The target was the C-terminal domain of a siderophore-interacting protein from Actinomycetes, a family linked to bacterial iron uptake. The binder was a small helical protein of 70 residues. Structures and outcomes alike were computed by a prediction model, and none has been checked by experiment.

Target sequence: MLPPRLVGAGSIDQGRGWRGLPSDWQLIVADESGLPAAAGILRDMPREAVGHALIELFDERDRQHVDAPEGMTVHWLIRDPAMPPGTRALPYLQALDLPGGVAYAFVVGEQALATGARRHLVRERGIDRRQVTFSGYWKRGAATIG
Starting binder sequence: DEEEEFRRNFERFARDFKEFYRDYRRRESREDVRRLLRRYRDFIRPKYEATGLGADVIREFLEWLERELR

Two helices of the starting design lay on the target. On helix 1, F6 and F10 rested against the target's W138, F13 sat over S33 and Y137, and F17 and F20 covered P36, with F20 also reaching A39 and Q64. Charged and polar residues surrounded them: R12 and R15 hydrogen-bonded to the backbone of G136 and G15, D16 to Y137, and E19 formed salt bridges with R16 and R43. On helix 2, R39 paired with D59 and D62, F43 lay against S33 and F58, I44 touched W138, and K47 combined contact with W138 and a salt bridge to E110. Each candidate below changed the best design so far, and its mutations were carried forward only if it came out ahead.

The first candidate carried T51S, near the end of helix 2, where T51 had rested against the target's A143. It scored about level with the starting design, which stayed the best. S51 had no lasting contact with the target. Serine lacks threonine's methyl group, which may explain the lost contact, and that contact seems to have mattered little.

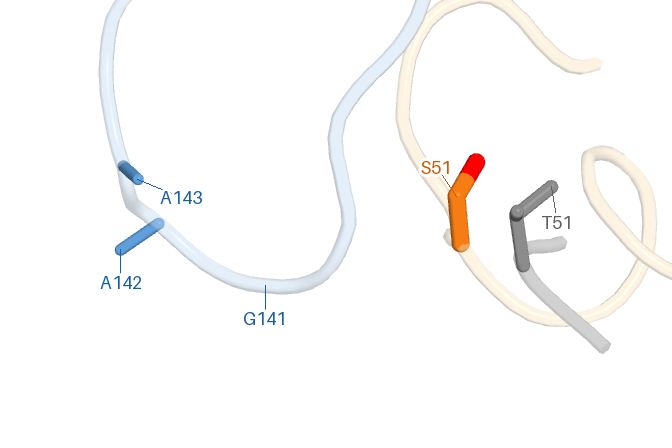
T51S, with the old side chain in gray, the new one in orange and the target's G141, A142 and A143 in blue. Dashes in these pictures mark polar contacts in a single prediction; a bond that most other predictions lack is treated as absent in the text.

The next candidate carried D23L, toward the end of helix 1. D23 had formed a salt bridge with the target's R43. The result was again about even, and the starting design was kept. L23 lay against R43 without pairing with its charge, while F43 of the binder picked up contact with E32. Nonpolar contact may have made up for the lost charge pair, which at least did not appear essential.

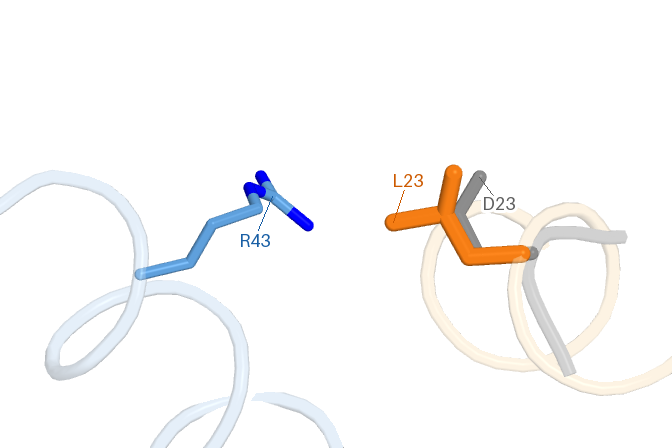
D23L beside the target's R43.

K47Y came next, on helix 2. K47 had paired with the target's E110 and also lain along W138. The modelled interface deteriorated, and the starting design remained the best. Y47 kept the contact with W138 but had no charge to offer E110, so the lost salt bridge is the likely reason.

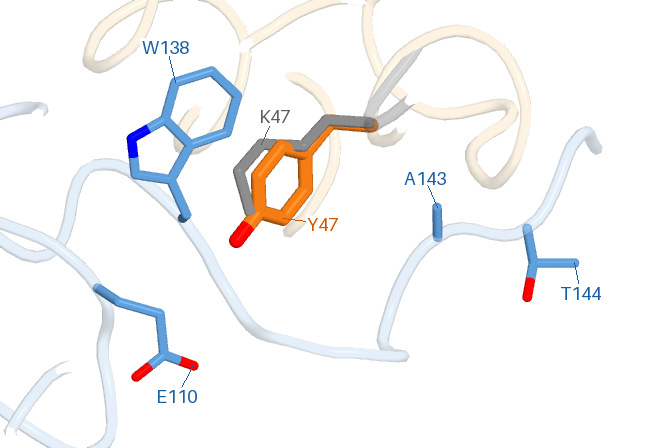
K47Y among the target's E110, W138, A143 and T144.

In the next candidate, D16G altered the middle of helix 1, where D16 had touched the target's P36 and A37 and hydrogen-bonded to Y137. The mutation was predicted to weaken binding, so it was not kept. G16 only grazed R16 and P36, and the whole binder shifted: F10 and I44 both came away from W138, although N9 gained a hydrogen bond to S135. Glycine has no side chain to hold this spot and tends to loosen helices, which may account for the shift.

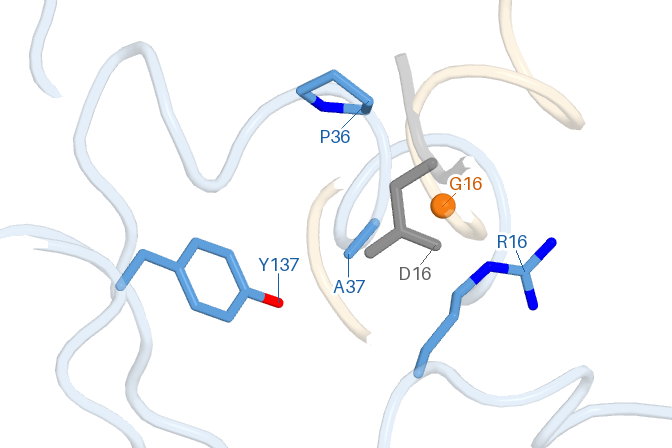
D16G near the target's R16, P36, A37 and Y137.

Another candidate combined two mutations, F20W on helix 1 and F43Y on helix 2. F20 had covered the target's P36, A39 and Q64, and F43 had lain against S33 and F58. This candidate scored above the starting design and became the best so far. W20 stayed on P36 and Q64 and added a hydrogen bond to Q64. Y43 kept its old contacts, reached W138 and hydrogen-bonded to E110. Both new side chains remained aromatic while adding a polar group, a plausible reason for the gain, but the pair was tested together and the credit cannot be divided.

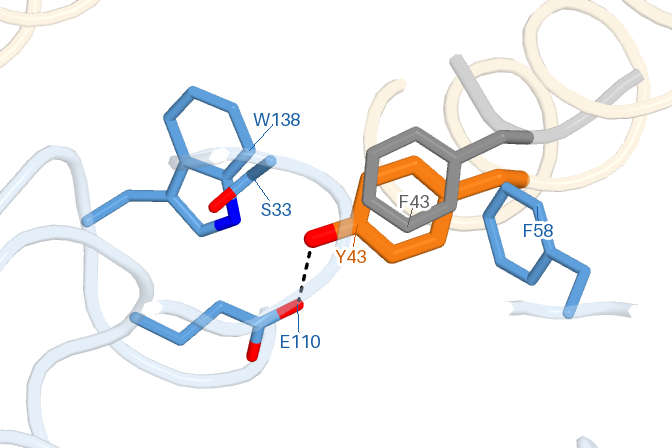
F43Y, one of the two mutations in this candidate, with the target's S33, F58, E110 and W138.

K47Y was then tried again, now in the company of W20 and Y43. K47 still paired with the target's E110 and touched W138. The candidate scored below the best design so far and was dropped. Y47 did find new partners, touching K139 and R140 as well as W138 and hydrogen-bonding to the backbone of K139. Yet the salt bridge to E110 was gone, and Y43 had given up its own hydrogen bond to that residue. Leaving the acidic E110 without a partner probably cost more than the new contacts returned.

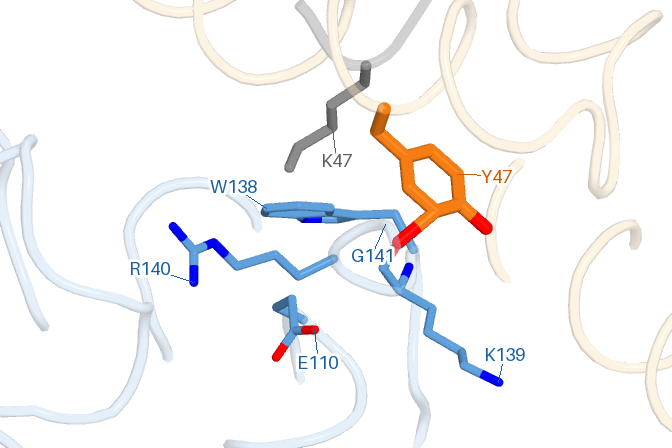
K47Y in the newer background, with the target's E110, W138, K139, R140 and G141.

D23R returned to the end of helix 1, where D23 still formed its salt bridge with the target's R43. The modelled interface improved, and this candidate became the best design so far. R23 lay against R43 despite their like charges, which would not by itself be expected to help. Elsewhere, R27 of the binder formed a salt bridge with D67, and L36 settled on F58. Those gains may explain the result, though the contact at position 23 does not.

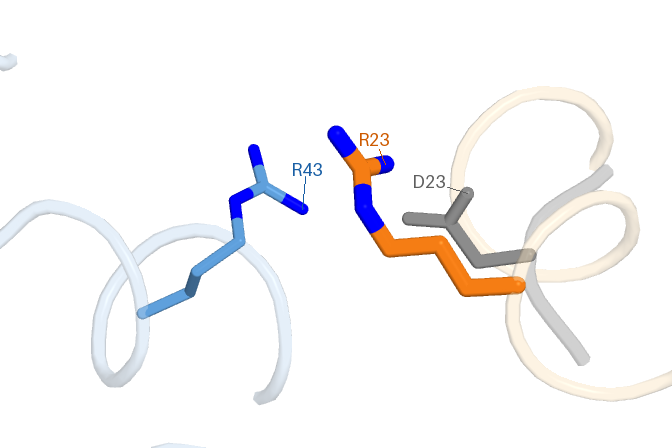
D23R beside the target's R43.

The following candidate paired I44F with K47Y, neighbors on the same face of helix 2. I44 had only a light touch on the target's W138, while K47 held E110 and lay along W138. Together the mutations were predicted to weaken binding, and neither was kept. F44 made fuller contact with W138, and Y47 touched W138 and K139, but the salt bridge to E110 was lost, as was the contact between F10 and W138. The missing charge pair again offers a likely reason, while the share due to I44F stays unknown.

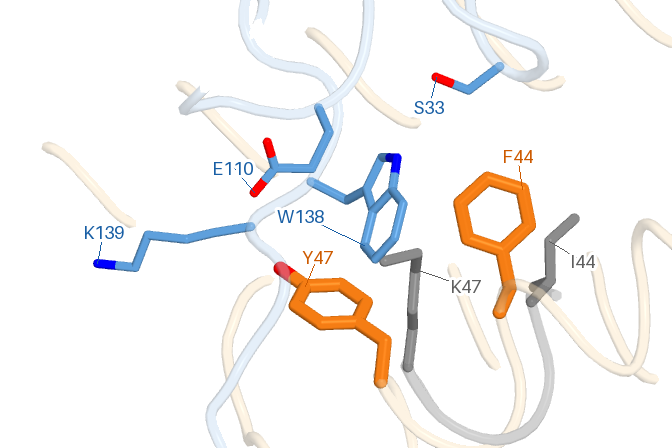
K47Y and I44F with the target's S33, E110, W138 and K139.

D16V and I44F were combined next. D16 had been touching the target's R16, P36 and A37, and I44 lightly touched W138. The candidate scored below the best design so far, which was retained. V16 held the same three neighbors, and F44 brushed S33 and W138. Around them, F10 left W138, R15 lost its hydrogen bond to the backbone of G15, and Y43 left S33. Valine cannot offer the negative charge that aspartate holds near R16, which may have contributed, but the two mutations were not separated.

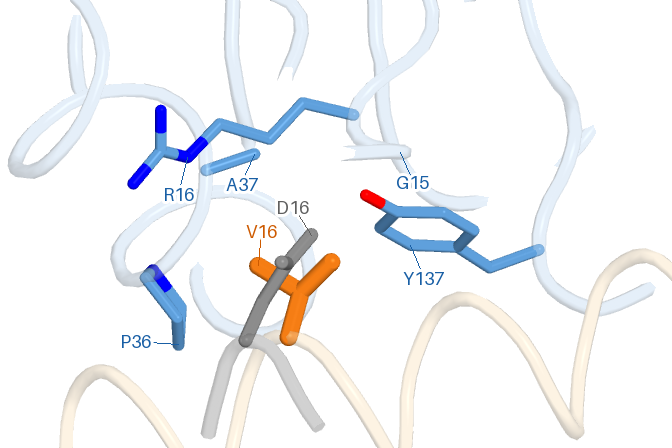
D16V, one of the two mutations in this candidate, with the target's G15, R16, P36, A37 and Y137.

A50E fell near the end of helix 2, where A50 had made no lasting contact with the target. This candidate scored higher than its parent and became the best design so far. E50 merely skimmed G141, A142 and A143, and N9 moved its hydrogen bond from the backbone of G136 to that of Y137. These small changes do not really explain the improvement.

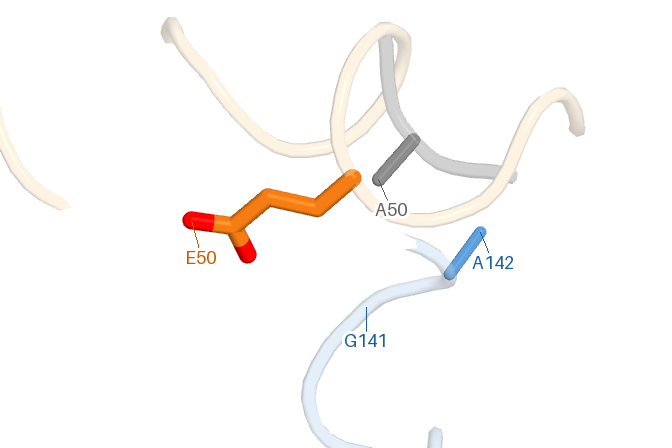
A50E near the target's G141 and A142.

W20L then changed helix 1, where W20 had covered the target's L35, P36 and Q64 and hydrogen-bonded to Q64. The modelled interface deteriorated, and W20 was retained. L20 still touched P36 and Q64 but lost L35 and the hydrogen bond. Leucine is smaller and has no polar group, a reasonable explanation for the decline.

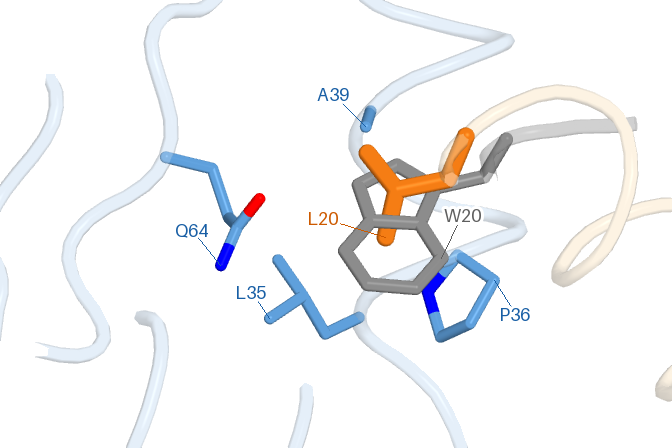
W20L with the target's L35, P36, A39 and Q64.

In the next candidate, L36S replaced a helix 2 residue that had lain against the target's F58 and D62. It was predicted to weaken binding and went no further. S36 had only a faint contact with D62 and none with F58, and R39 no longer lay against D62. A small polar side chain is a poor substitute for leucine beside a phenylalanine, which probably explains the loss.

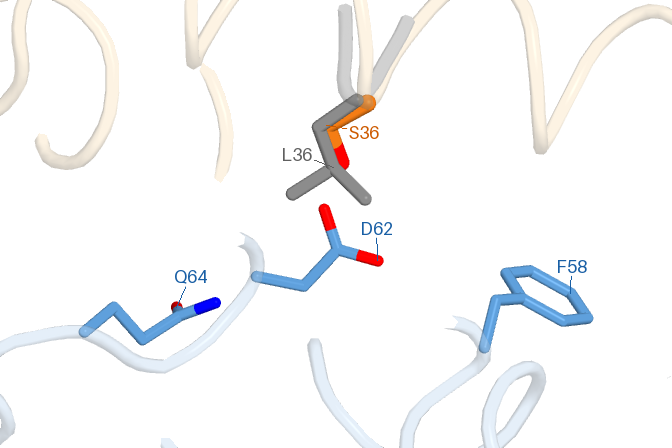
L36S with the target's F58, D62 and Q64.

Y40F, also on helix 2, removed a single hydroxyl group. Y40 had hydrogen-bonded to the backbone of the target's E32 while resting on E32 and F58. The candidate fell below the best design so far, which stood unchanged. F40 kept only its contact with E32, and N9 lost its hydrogen bond to the backbone of Y137. The missing hydroxyl, and with it the hydrogen bond to E32, is the likeliest cause.

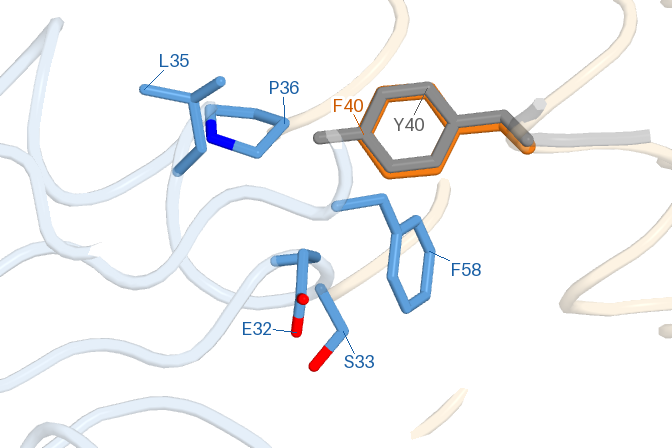
Y40F with the target's E32, S33, L35, P36 and F58.

The next candidate joined R15L on helix 1 to K47M on helix 2. R15 had hydrogen-bonded to the backbone of the target's G15, and K47 had paired with E110 while lying along W138. Binding was predicted to weaken, and both mutations were discarded. L15 found no lasting contact, while M47 kept W138 but not E110. Two polar anchors were thus replaced by side chains unable to replace them, although the result cannot say which loss mattered more.

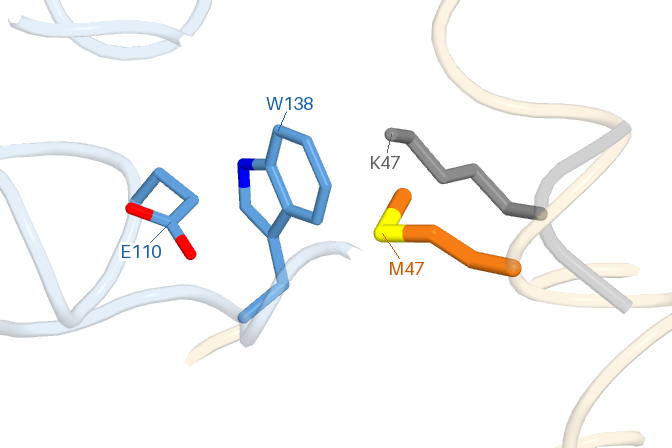
K47M, one of the two mutations in this candidate, with the target's E110 and W138.

I44T changed the helix 2 residue that rested against the target's W138. This candidate scored far below the best design so far, a large drop, and I44 stayed. T44 had no lasting contact with the target, and R12 lost both its hydrogen bond to the backbone of G136 and its contact with Y137. Threonine is smaller and more polar than isoleucine, so it was probably a poor match for the broad, aromatic W138.

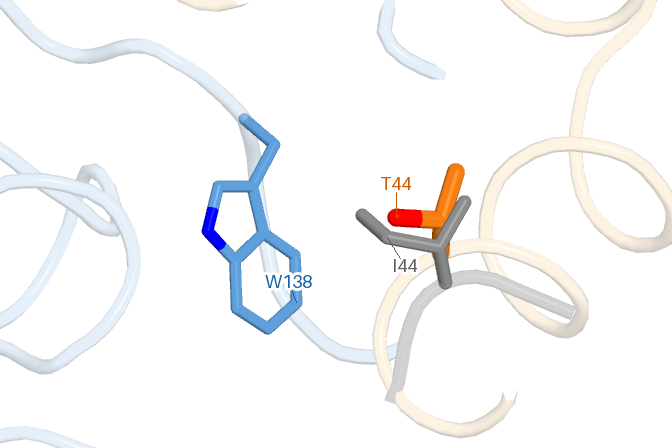
I44T beside the target's W138.

R35L altered the start of helix 2. R35 had hydrogen-bonded to the backbone of the target's R61 and lain against that residue, despite their like charges. The candidate scored about the same as its parent, which kept its place. L35 still lay against R61, and the binder's E31 and D32 formed salt bridges with it, but L36 left F58 and R39 left D62. Gains and losses may roughly have cancelled.

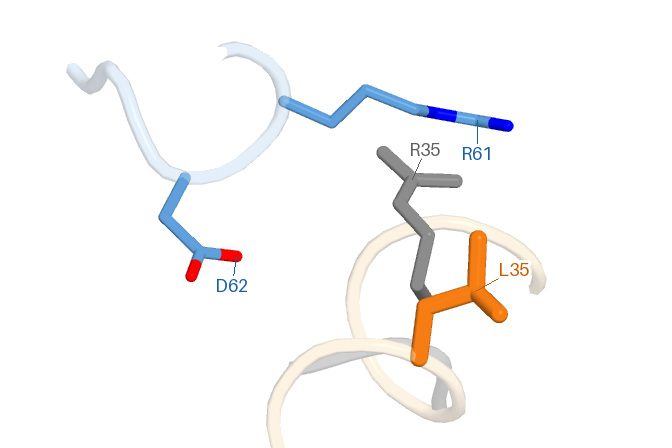
R35L with the target's R61 and D62.

The overall best was therefore the A50E candidate, which differed from the starting design by F20W, F43Y, D23R and A50E. It scored far above the start, with a confidently predicted interface, though whether it binds in reality is unknown.

Final binder sequence: DEEEEFRRNFERFARDFKEWYRRYRRRESREDVRRLLRRYRDYIRPKYEETGLGADVIREFLEWLERELR

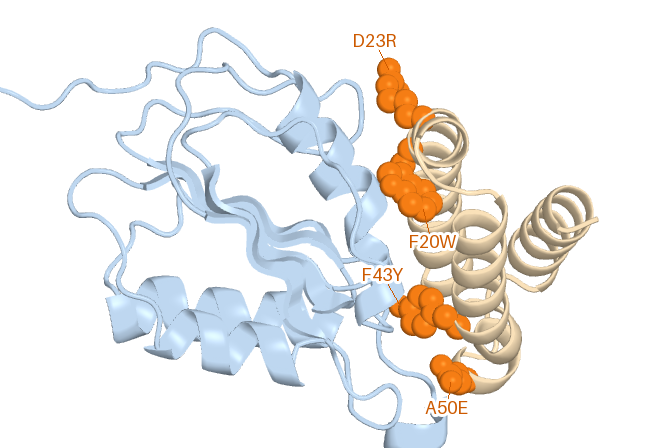
The whole final complex, with the target in pale blue, the binder in pale orange and the side chains that differ from the start as orange spheres.

What the predictions favored for this target was a nonpolar and aromatic core ringed by well-placed polar groups. W138 was its center. F6, F10, F13, Y43 and I44 of the binder all met it, and position 44 called for a greasy side chain: threonine there brought the steepest fall. Phenylalanine at 44 appeared only in candidates that fared worse, but always beside another mutation, so it remains unjudged.

K47 was best left as lysine, which could touch W138 and pair with E110 at once. Tyrosine alone fell short there in two backgrounds, and methionine did so alongside R15L. Near P36 and Q64, position 20 favored tryptophan over leucine, while its advantage over phenylalanine was seen only together with F43Y. By F58, L36 should stay nonpolar, and Y40 should keep the hydroxyl that reaches the backbone of E32. D16 also seemed worth keeping: glycine was worse there, and valine was worse in a pair.

Other positions were more forgiving. Serine served about as well as threonine at 51, and leucine about as well as arginine at 35. At 23, leucine was neutral and arginine better, so a salt bridge to R43 was not required. Glutamate at 50 helped for reasons the contacts leave unclear. The mutations to avoid are those that strip the charge facing E110, shrink or polarize the side chains against W138 and F58, or remove a hydrogen-bonding group without replacing it at Y40.